Researcher: The target is the DUF2442 domain-containing protein from Sulfobacillus. Here are the sequences, with each chain numbered sequentially.

Target: MPNGFSRPPEGSNGNLPQVIAVRPFPEYLLVLKFKDGDLRVFDMKPMLWGEMFEPLRAKDLFNQVRVEDGTIVWPNGADIDPEQLYEESSPLFPLDCL

Starting antibody, VH (H:) and VL (L:): VH: QVQLQQSGAELVKPGASVKLSCKASGYTFTGYFIYWVKQRPGQGLEWIGEIFPGNGEINFNEKFKSKATLTVDKSSSTAYMQLSSLTSEDSAVYYCTRSFDLGYWGQGTLVTVSA VL: DIQMTQSPASLSVSVGETVTITCRASENIYRNLAWYQQKQGKSPQLLVYAGDKLNDGVPSRFSGSGSGTQYSLKINSLQSEDFGSYYCQHMSGTTITFGGGTKLEIK

Predicted structure:
Amino acid sequence: MPNGFSRPPEGSNGNLPQVIAVRPFPEYLLVLKFKDGDLRVFDMKPMLWGEMFEPLRAKDLFNQVRVEDGTIVWPNGADIDPEQLYEESSPLFPLDCL
Amino acid sequence: QVQLQQSGAELVKPGASVKLSCKASGYTFTGYFIYWVKQRPGQGLEWIGEIFPGNGEINFNEKFKSKATLTVDKSSSTAYMQLSSLTSEDSAVYYCTRSFDLGYWGQGTLVTVSA
Amino acid sequence: DIQMTQSPASLSVSVGETVTITCRASENIYRNLAWYQQKQGKSPQLLVYAGDKLNDGVPSRFSGSGSGTQYSLKINSLQSEDFGSYYCQHMSGTTITFGGGTKLEIK
Repeated sequence: MPNGFSRPPEGSNGNLPQVIAVRPFPEYLLVLKFKDGDLRVFDMKPMLWGEMFEPLRAKDLFNQVRVEDGTIVWPNGADIDPEQLYEESSPLFPLDCL
Repeated sequence: QVQLQQSGAELVKPGASVKLSCKASGYTFTGYFIYWVKQRPGQGLEWIGEIFPGNGEINFNEKFKSKATLTVDKSSSTAYMQLSSLTSEDSAVYYCTRSFDLGYWGQGTLVTVSA
Repeated sequence: DIQMTQSPASLSVSVGETVTITCRASENIYRNLAWYQQKQGKSPQLLVYAGDKLNDGVPSRFSGSGSGTQYSLKINSLQSEDFGSYYCQHMSGTTITFGGGTKLEIK
């Protein structure tokens, strides 16, 4: 499985990764669309600890994720840096005929 | 400060049911899971299950799914666990906790099942 | 389901010694692991969360380490108040698993 093929943008506000769309999926997965058009899958399971993120194990709360100012946020105030989202996500694989 | 106050000790007969309570204070009750843990005398900890009071979402250890029923009363900020069809194997201390990794535990309720 | 194997089951040691307790997970748990101390007659108390983060108020002689499937709790320069039972705990998205525990007894 290939991963890590692209690098996040770097530098000032215009160079940092920015999320422009998020969609929650079963098993605590997020599909993220970045400003450069890159589509990635982020696994939230390793993040579900501590006061802000443990409650996201509740699926109705998890599913209320939204984009805010280039990052993602949940109603309880949990958020994740877009650099972390980019670096720790995997490219979305196209379906194929392996 | 976060507090979880559990109901008092229970002495019950085999085959009966018991309902344990866990009253929460000092935080937004609907925003955090309540977890239930069993500890038999001289033995380790077993996770029973959990409930998210905000939406009623429940997860169980499969071992306890037919033994325990979890509910909440949001107006009193109280979680409940009912244990059914009691046997001597159910004699234990039962804890409620909020957020295992933050360490907010109730004081425990001793349940003794005796003929 | 993720299984947690904790060892040793018990230790008998002297004040001032250094002890290490280990937990092995059946698969990568990404540091979603906590360590608890339980003194007799008391509820468990959090020592370490996220594999290596020390909870507030816990003495610095306690430390957690590990990644992947192997995790350790280390107690340097054991004190008399440190005896009791120790548990590791993993939390997945929908399940929680405790290790079998380690009883730490003072010689």

Modeller: Binding here, structures and outcomes alike, is predicted by a structure prediction model; none of it has been measured in an assay.

Researcher: The first candidate pairs Y to V at position H:32 with G to A at position L:93. H:Y32, in CDR-H1, hydrogen-bonds to the target's E51 and lies against E51 and P55. L:G93, in CDR-L3, uses its backbone to hydrogen-bond to the target's Y28 and R57. What happens?

Modeller: Predicted affinity is far lower, so the starting antibody remains the best design so far. The model no longer settles on a reliable placement for the binder, so neither new residue has contacts worth reading. Valine has no polar group in its side chain to replace the tyrosine's hydrogen bond, which probably contributes, but the two mutations can't be separated here.

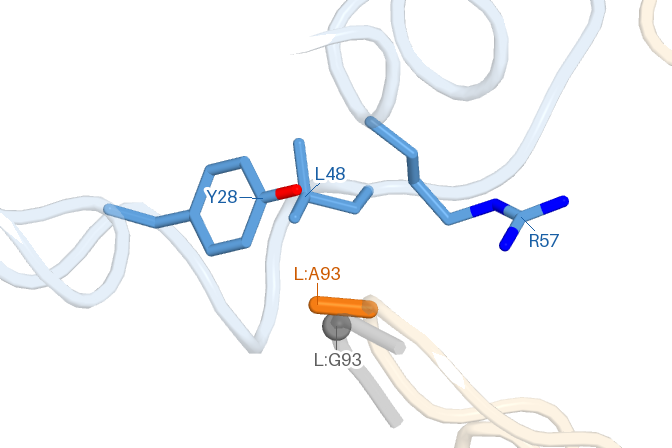
G to A at position L:93, with the old side chain in gray, the new one in orange and the target's Y28, L48 and R57 in blue. Each close-up shows one of several predicted models, with close polar atoms joined by dashes; a bond that most other predictions lack is treated as absent in the text.

Researcher: Next, F to A at position H:52 together with D to A at position H:101. H:F52, in CDR-H2, sits against the target's P55 and A58. H:D101, in CDR-H3, has a side-chain hydrogen bond to the backbone of G50, though it also lies near E54, which carries the same negative charge.

Modeller: This candidate comes out far behind in the prediction, and the starting antibody stays in place. Again there is no dependable pose. Alanine is too small to cover what phenylalanine covered and cannot make the aspartate's side-chain hydrogen bond. Either loss could matter, and this pair doesn't say which does.

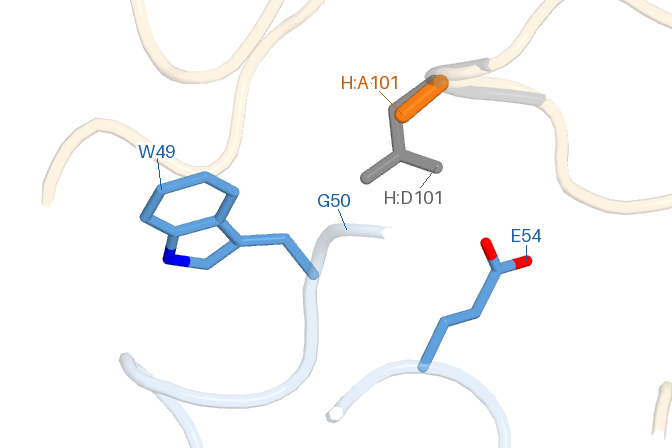
D to A at position H:101, shown with the target's W49, G50 and E54.

Researcher: Now E to W at position H:50 with G to F at position L:93. H:E50, in CDR-H2, forms a salt bridge with the target's R57, the same residue that the backbone of L:G93 reaches along with Y28.

Modeller: It is expected to be a weaker binder, by a plain margin, and is not carried forward. H:W50 finds no lasting contact on the target. L:F93 lies against Y28 and K45, but its backbone hydrogen bonds are gone. Nearby, H:Y35 loses its hydrogen bond to R57 and H:E57 loses its hold on A58 and K59, while H:F33 gains contact with P55. A likely factor is charge: tryptophan is neutral and can't pair with the arginine.

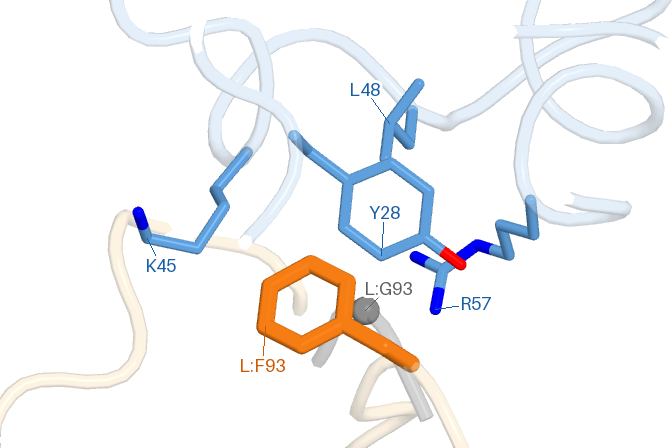
G to F at position L:93, shown with the target's Y28, K45, L48 and R57.

Researcher: Keep G to F at position L:93, but combine it with F to Y at position H:33. H:F33, in CDR-H1, rests on the target's R57 and A58; L:G93 has its backbone bonds to Y28 and R57 as before.

Modeller: The modelled interface deteriorates badly, and the best design so far is unchanged. No trustworthy pose emerges, so there are no new contacts to explain the result. Tyrosine adds a polar hydroxyl to a ring that sits in a packed spot, and phenylalanine adds bulk where glycine had none. Either might be responsible.

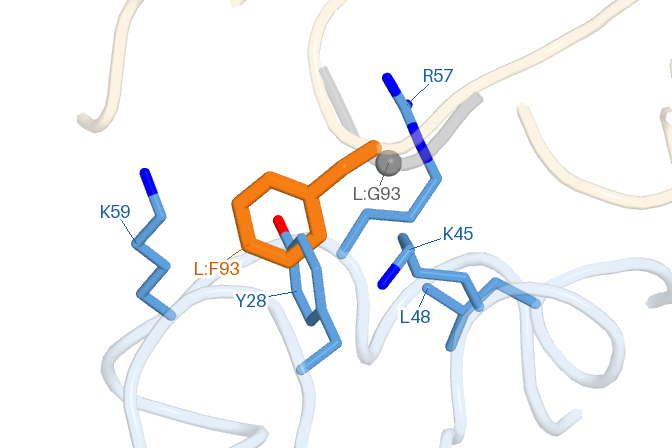
G to F at position L:93, with the variant laid onto the earlier design's pose beside the target's Y28, K45, L48, R57 and K59.

Researcher: A single mutation this time: F to A at position H:100, in CDR-H3. That phenylalanine only grazes the target's E54.

Modeller: Predicted affinity is higher, and this becomes the best design so far, with A100 carried forward. The new alanine has no lasting contact with the target, so the contacts don't explain the gain. They do suggest that the large ring was contributing little to binding and could be given up.

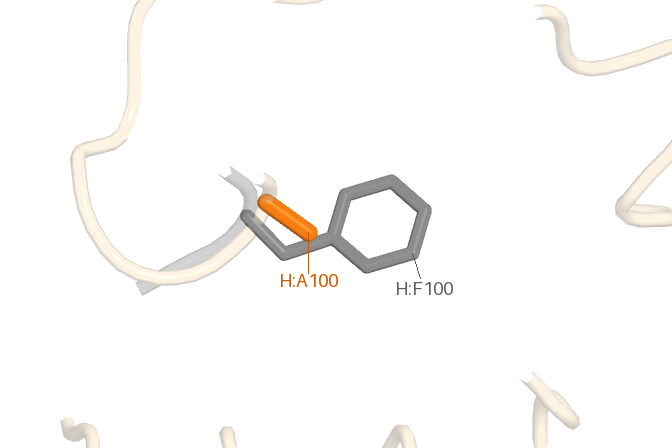
F to A at position H:100, where no target residue is close enough to be drawn.

Researcher: Another single mutation, on that new background: G to I at position L:93. The glycine still makes its backbone hydrogen bonds to the target's Y28 and R57.

Modeller: The candidate falls far behind in the prediction and is dropped. The model loses its confident placement. With nothing else altered, the result belongs to this mutation: a bulky, branched side chain is probably too much for a position that held glycine.

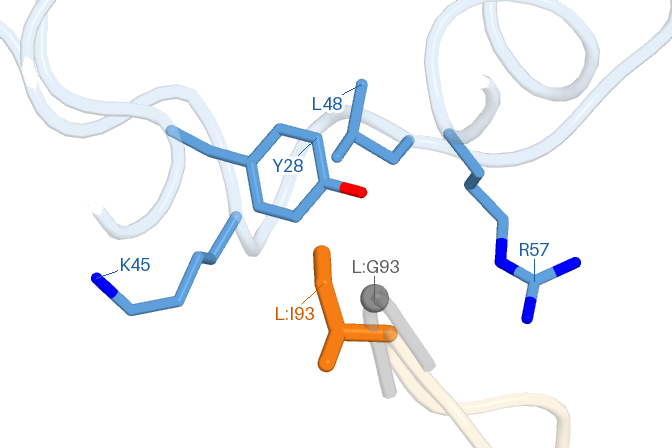
G to I at position L:93, shown with the target's Y28, K45, L48 and R57.

Researcher: And E to V at position H:57, alone? This CDR-H2 glutamate lies against the target's A58 and K59, and its side chain hydrogen-bonds to the backbone of K59.

Modeller: It is expected to be a far weaker binder, so H:E57 stays. H:V57 keeps no steady contact with the target. The disturbance reaches further: H:F52 comes away from P55, and L:G93 loses its backbone bond to Y28. Valine's side chain can't hydrogen-bond and carries no charge to suit the nearby lysine, which is the likely reason.

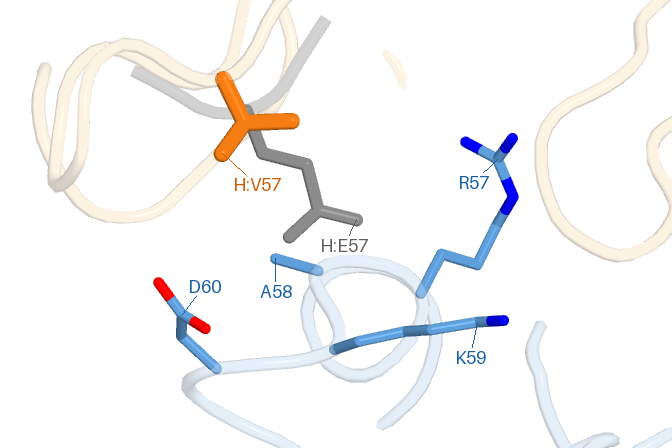
E to V at position H:57, shown with the target's R57, A58, K59 and D60.

Researcher: Back to H:E50 and its salt bridge with the target's R57, now E to I at position H:50, with G to N at position L:93, where the backbone bonds to Y28 and R57 are at stake.

Modeller: Predicted affinity drops a long way, and the best design so far holds. H:I50 has no stable contact, and L:N93 touches Y28 without the former backbone bonds. R57 does pick up other partners, a hydrogen bond from L:N32 and one from the backbone of L:M91, but H:Y35 lets go of it and L:M91 leaves E54. Isoleucine, like tryptophan earlier, can't replace the glutamate's charge. That fits both results, though L:G93 was altered each time.

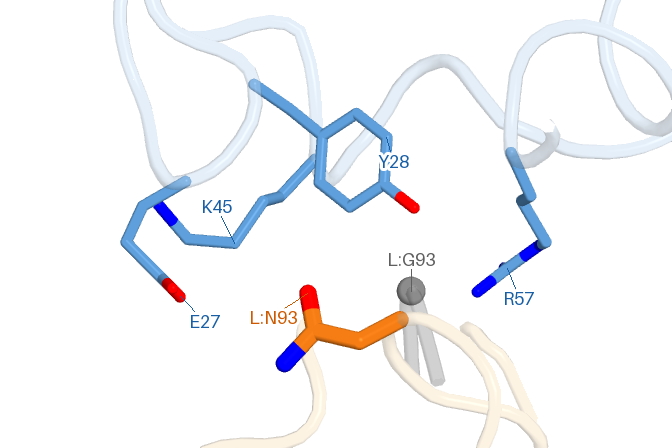
G to N at position L:93, shown with the target's E27, Y28, K45 and R57.

Researcher: Turning to the light chain: N to Y at position L:32 with S to D at position L:92. L:N32, in CDR-L1, uses its side chain to hydrogen-bond to the backbone of the target's K45. L:S92, in CDR-L3, makes a backbone hydrogen bond to R57.

Modeller: The modelled interface is worse, clearly though not drastically, and neither mutation is kept. L:Y32 only brushes K45 and P46, while L:D92 retains the backbone bond to R57. The visible loss is therefore at position 32, where the larger tyrosine may fit less well, but the pair leaves that unproven.

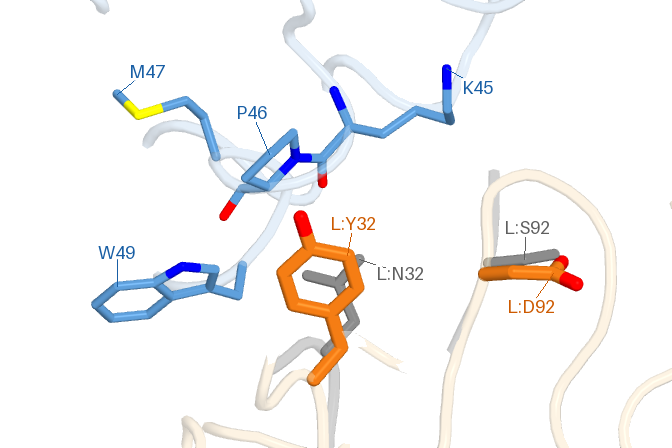
N to Y at position L:32 and S to D at position L:92, shown with the target's K45, P46, M47 and W49.

Researcher: What about N to G at position L:32 with G to S at position L:93? The first removes the side chain that bonds to the backbone of K45; the second alters the glycine whose backbone bonds to Y28 and R57.

Modeller: The prediction barely moves, so the best design so far is kept as it is. L:G32 has no steady contact, yet L:S93 sits against Y28 and still makes its backbone bond to R57. Serine is small, which may be why it is tolerated where isoleucine was not. The asparagine's hydrogen bond also looks dispensable, unless the serine is making up for it.

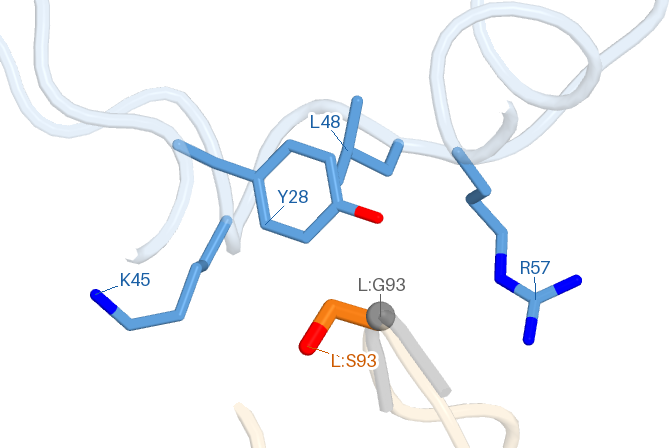
G to S at position L:93, shown with the target's Y28, K45, L48 and R57.

Researcher: On the heavy chain, F to W at position H:33 with N to S at position H:55. H:F33 rests on the target's R57 and A58, and H:N55, in CDR-H2, just reaches A58 and D60.

Modeller: This one comes out ahead in the prediction, and both mutations enter the best design so far. H:W33 covers the same two residues as the phenylalanine did, and H:S55 makes slight contact with D60 only. The contact pattern hardly changes, so it doesn't account for the gain. Tryptophan's larger aromatic surface is a plausible help, but the serine can't be excluded.

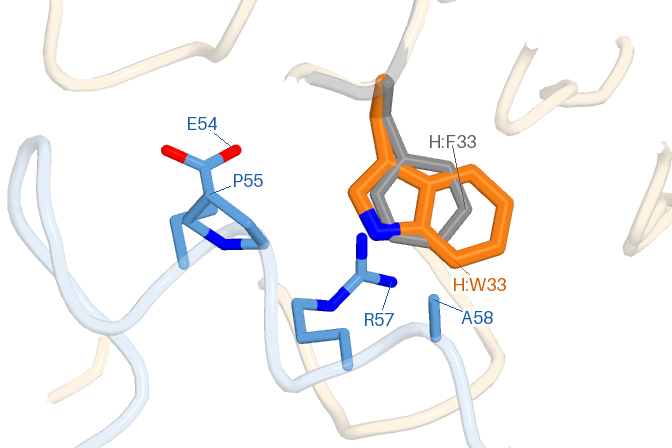
F to W at position H:33, shown with the target's E54, P55, R57 and A58.

Researcher: From there, L to P at position H:102 with M to R at position L:91. H:L102, in CDR-H3, lies against the target's E51. L:M91, in CDR-L3, touches E54 and R57.

Modeller: The candidate is expected to be a stronger binder, so P102 and R91 are both carried forward. H:P102 keeps its place against E51. L:R91 forms a salt bridge with E54, at the price of sitting near the like-charged R57. Elsewhere H:R98 gains a salt bridge with E51, and L:S92 loses its backbone bond to R57. The new pairings of opposite charge are the likely benefit, though the model doesn't divide the credit between the mutations.

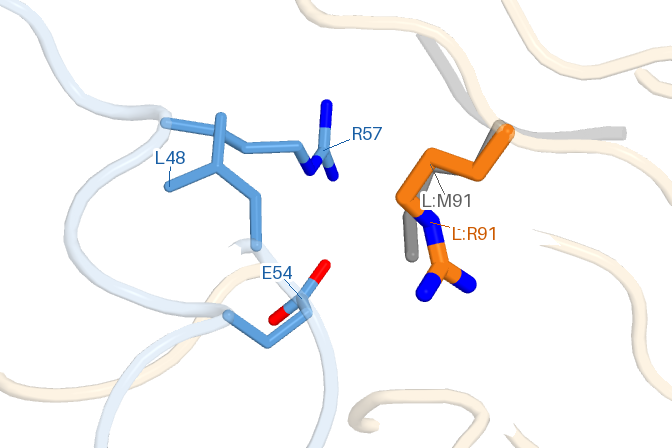
M to R at position L:91, shown with the target's L48, E54 and R57.

Researcher: Light chain again: N to E at position L:32 with S to G at position L:92. The asparagine still bonds to the backbone of K45, while L:S92 now has only marginal contact with R57.

Modeller: Predicted affinity is essentially level, and the best design so far stands. L:E32 lies against K45 and W49 in place of the old hydrogen bond, and L:G92 touches R57 as lightly as the serine did. One modest contact has been exchanged for another, which may be why so little changes.

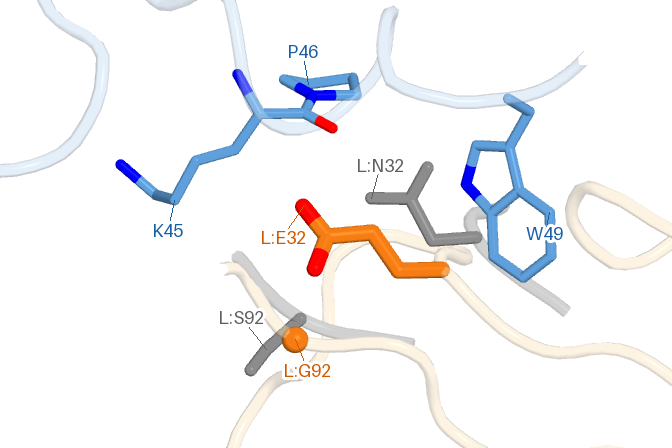
N to E at position L:32 and S to G at position L:92, shown with the target's K45, P46 and W49.

Researcher: Now W to K at position H:33 with Y to M at position L:49. H:W33 covers R57 and A58. L:Y49, a framework residue, packs against the target's W49.

Modeller: The modelled interface collapses, and both aromatic residues stay. There is no reliable pose from which to read contacts. Lysine would put a positive charge beside the target's positive R57, a probable problem, but losing the tyrosine might also count.

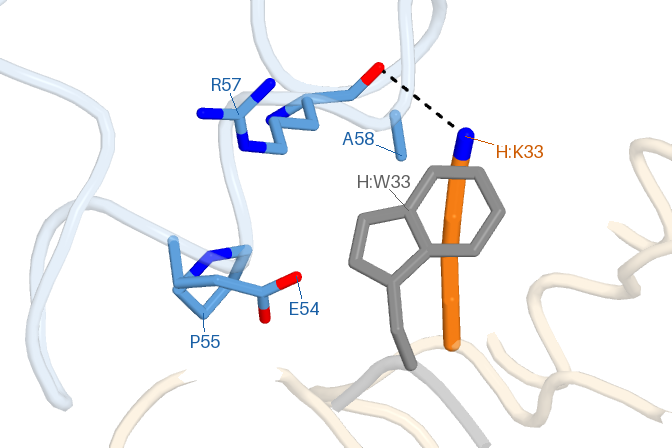
W to K at position H:33, shown with the target's E54, P55, R57 and A58.

Researcher: Then F to V at position H:52 with A to W at position L:50. H:F52 sits on P55 and A58, and L:A50, in CDR-L2, on the target's W49.

Modeller: It lands far behind in the prediction, and nothing is carried forward. The placement is again unreliable. Valine offers less surface than phenylalanine, and tryptophan is much larger than the alanine it replaces. Either change in size could be the cause.

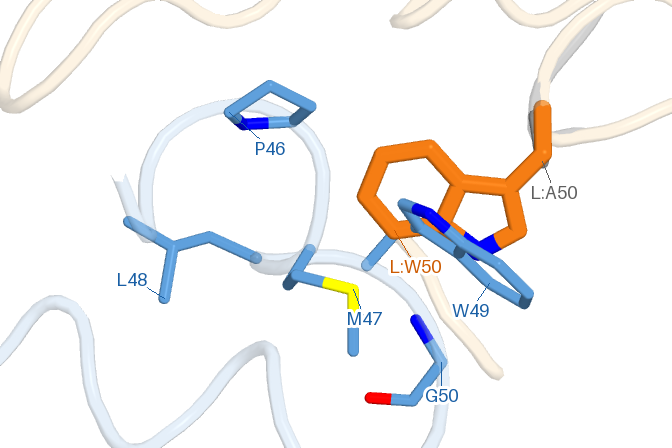
A to W at position L:50, with the variant laid onto the earlier design's pose beside the target's P46, M47, L48, W49 and G50.

Researcher: Y to H at position H:32 with I to S at position L:96? The tyrosine hydrogen-bonds to E51 and lies against E51 and P55; L:I96, in CDR-L3, scarcely meets R57.

Modeller: There is no real difference in predicted affinity, so the best design so far is retained. H:H32 still lies against E51 but gives up the hydrogen bond and P55, and L:S96 has no steady contact. Histidine is also a polar ring, which may be enough at this spot.

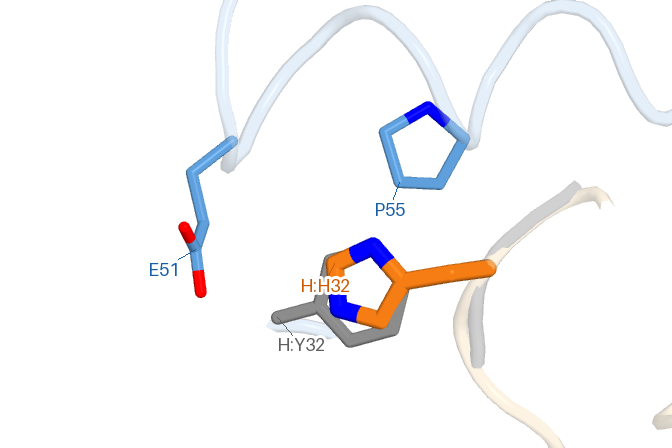
Y to H at position H:32, shown with the target's E51 and P55.

Researcher: D to S at position H:101 with Y to H at position L:30. In the current design H:D101 packs on the target's G50, with a side-chain hydrogen bond to that residue's backbone and a backbone-to-backbone bond with E51. L:Y30, in CDR-L1, covers P46.

Modeller: The two designs are predicted to be about equal, and the aspartate and tyrosine remain. H:S101 only skims G50 and E51, and L:H30 has no steady contact. In partial exchange, H:Y35 packs on E54, the backbone of H:A100 bonds to E54, and L:A34 reaches W49, although L:K53 leaves it. Those gains may offset the losses.

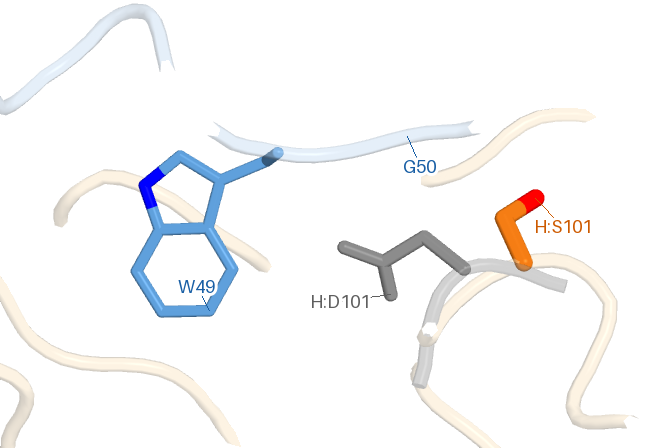
D to S at position H:101, shown with the target's W49 and G50.

Researcher: And F to H at position H:52 with S to L at position H:99? The phenylalanine covers P55 and A58, while H:S99, in CDR-H3, has slight contact with E54.

Modeller: Predicted affinity is far lower, and the best design so far is unchanged. H:H52 touches A58 but not P55, and H:L99 has no steady contact. The salt bridge between H:R98 and E51 disappears, and L:K53 leaves W49, though L:A34 and L:R91 move onto it. Histidine is smaller and more polar than phenylalanine, so it probably suits this greasy patch less, but the leucine may share the blame.

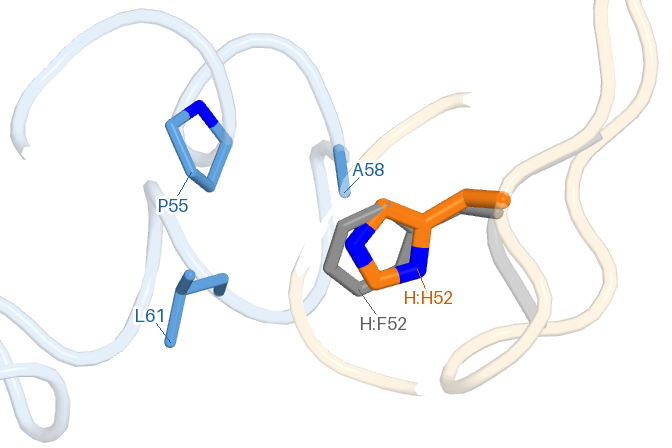
F to H at position H:52, shown with the target's P55, A58 and L61.

Researcher: Which design stands at the end?

Modeller: The one carrying W33, S55, A100 and P102 in the heavy chain and R91 in the light chain. It is predicted to bind far better than the starting antibody, with a confident modelled interface.

Final design: VH: QVQLQQSGAELVKPGASVKLSCKASGYTFTGYWIYWVKQRPGQGLEWIGEIFPGSGEINFNEKFKSKATLTVDKSSSTAYMQLSSLTSEDSAVYYCTRSADPGYWGQGTLVTVSA VL: DIQMTQSPASLSVSVGETVTITCRASENIYRNLAWYQQKQGKSPQLLVYAGDKLNDGVPSRFSGSGSGTQYSLKINSLQSEDFGSYYCQHRSGTTITFGGGTKLEIK

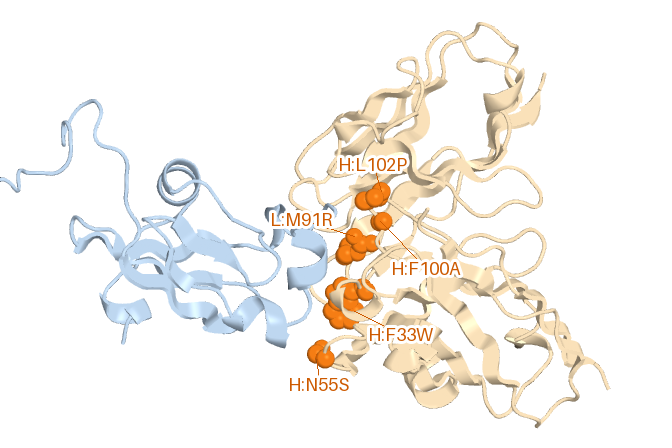
The whole final complex, with the target in pale blue, the binder in pale orange and the side chains that differ from the start as orange spheres.

Researcher: So what does this target want from a binder?

Modeller: The predictions favor matching its charges and covering the small patch between them. The clearest single position is H:57, where glutamate meets K59 and valine alone is very costly. At H:50 they favor a negative charge for R57; both neutral replacements do worse, though each came with a change at L:93.

At H:52 they favor phenylalanine over P55 and A58. Alanine, valine and histidine all fare far worse, always with a partner mutation. At H:33 they favor a broad, nonpolar aromatic: tryptophan appears in an improved pair, tyrosine and lysine in poor ones.

Researcher: And the rest?

Modeller: On the acidic side, arginine at L:91 faces E54 and H:R98 faces E51, in a design predicted to be better. At L:93 the predictions favor something very small: serine is tolerated in its pair, isoleucine alone is not, and every other replacement sits in a losing candidate.

H:32, H:101, L:30 and L:32 look more forgiving, since each has at least one replacement in a candidate that holds level. Around the target's W49, L:Y49 and L:A50 are best left alone, on weaker evidence, as each was changed only once and in company.

What to avoid, then, is uncharged side chains opposite R57 and K59, a positive one at H:33, bulk at L:93, and large residues kept where they hardly touch the target, as at H:100.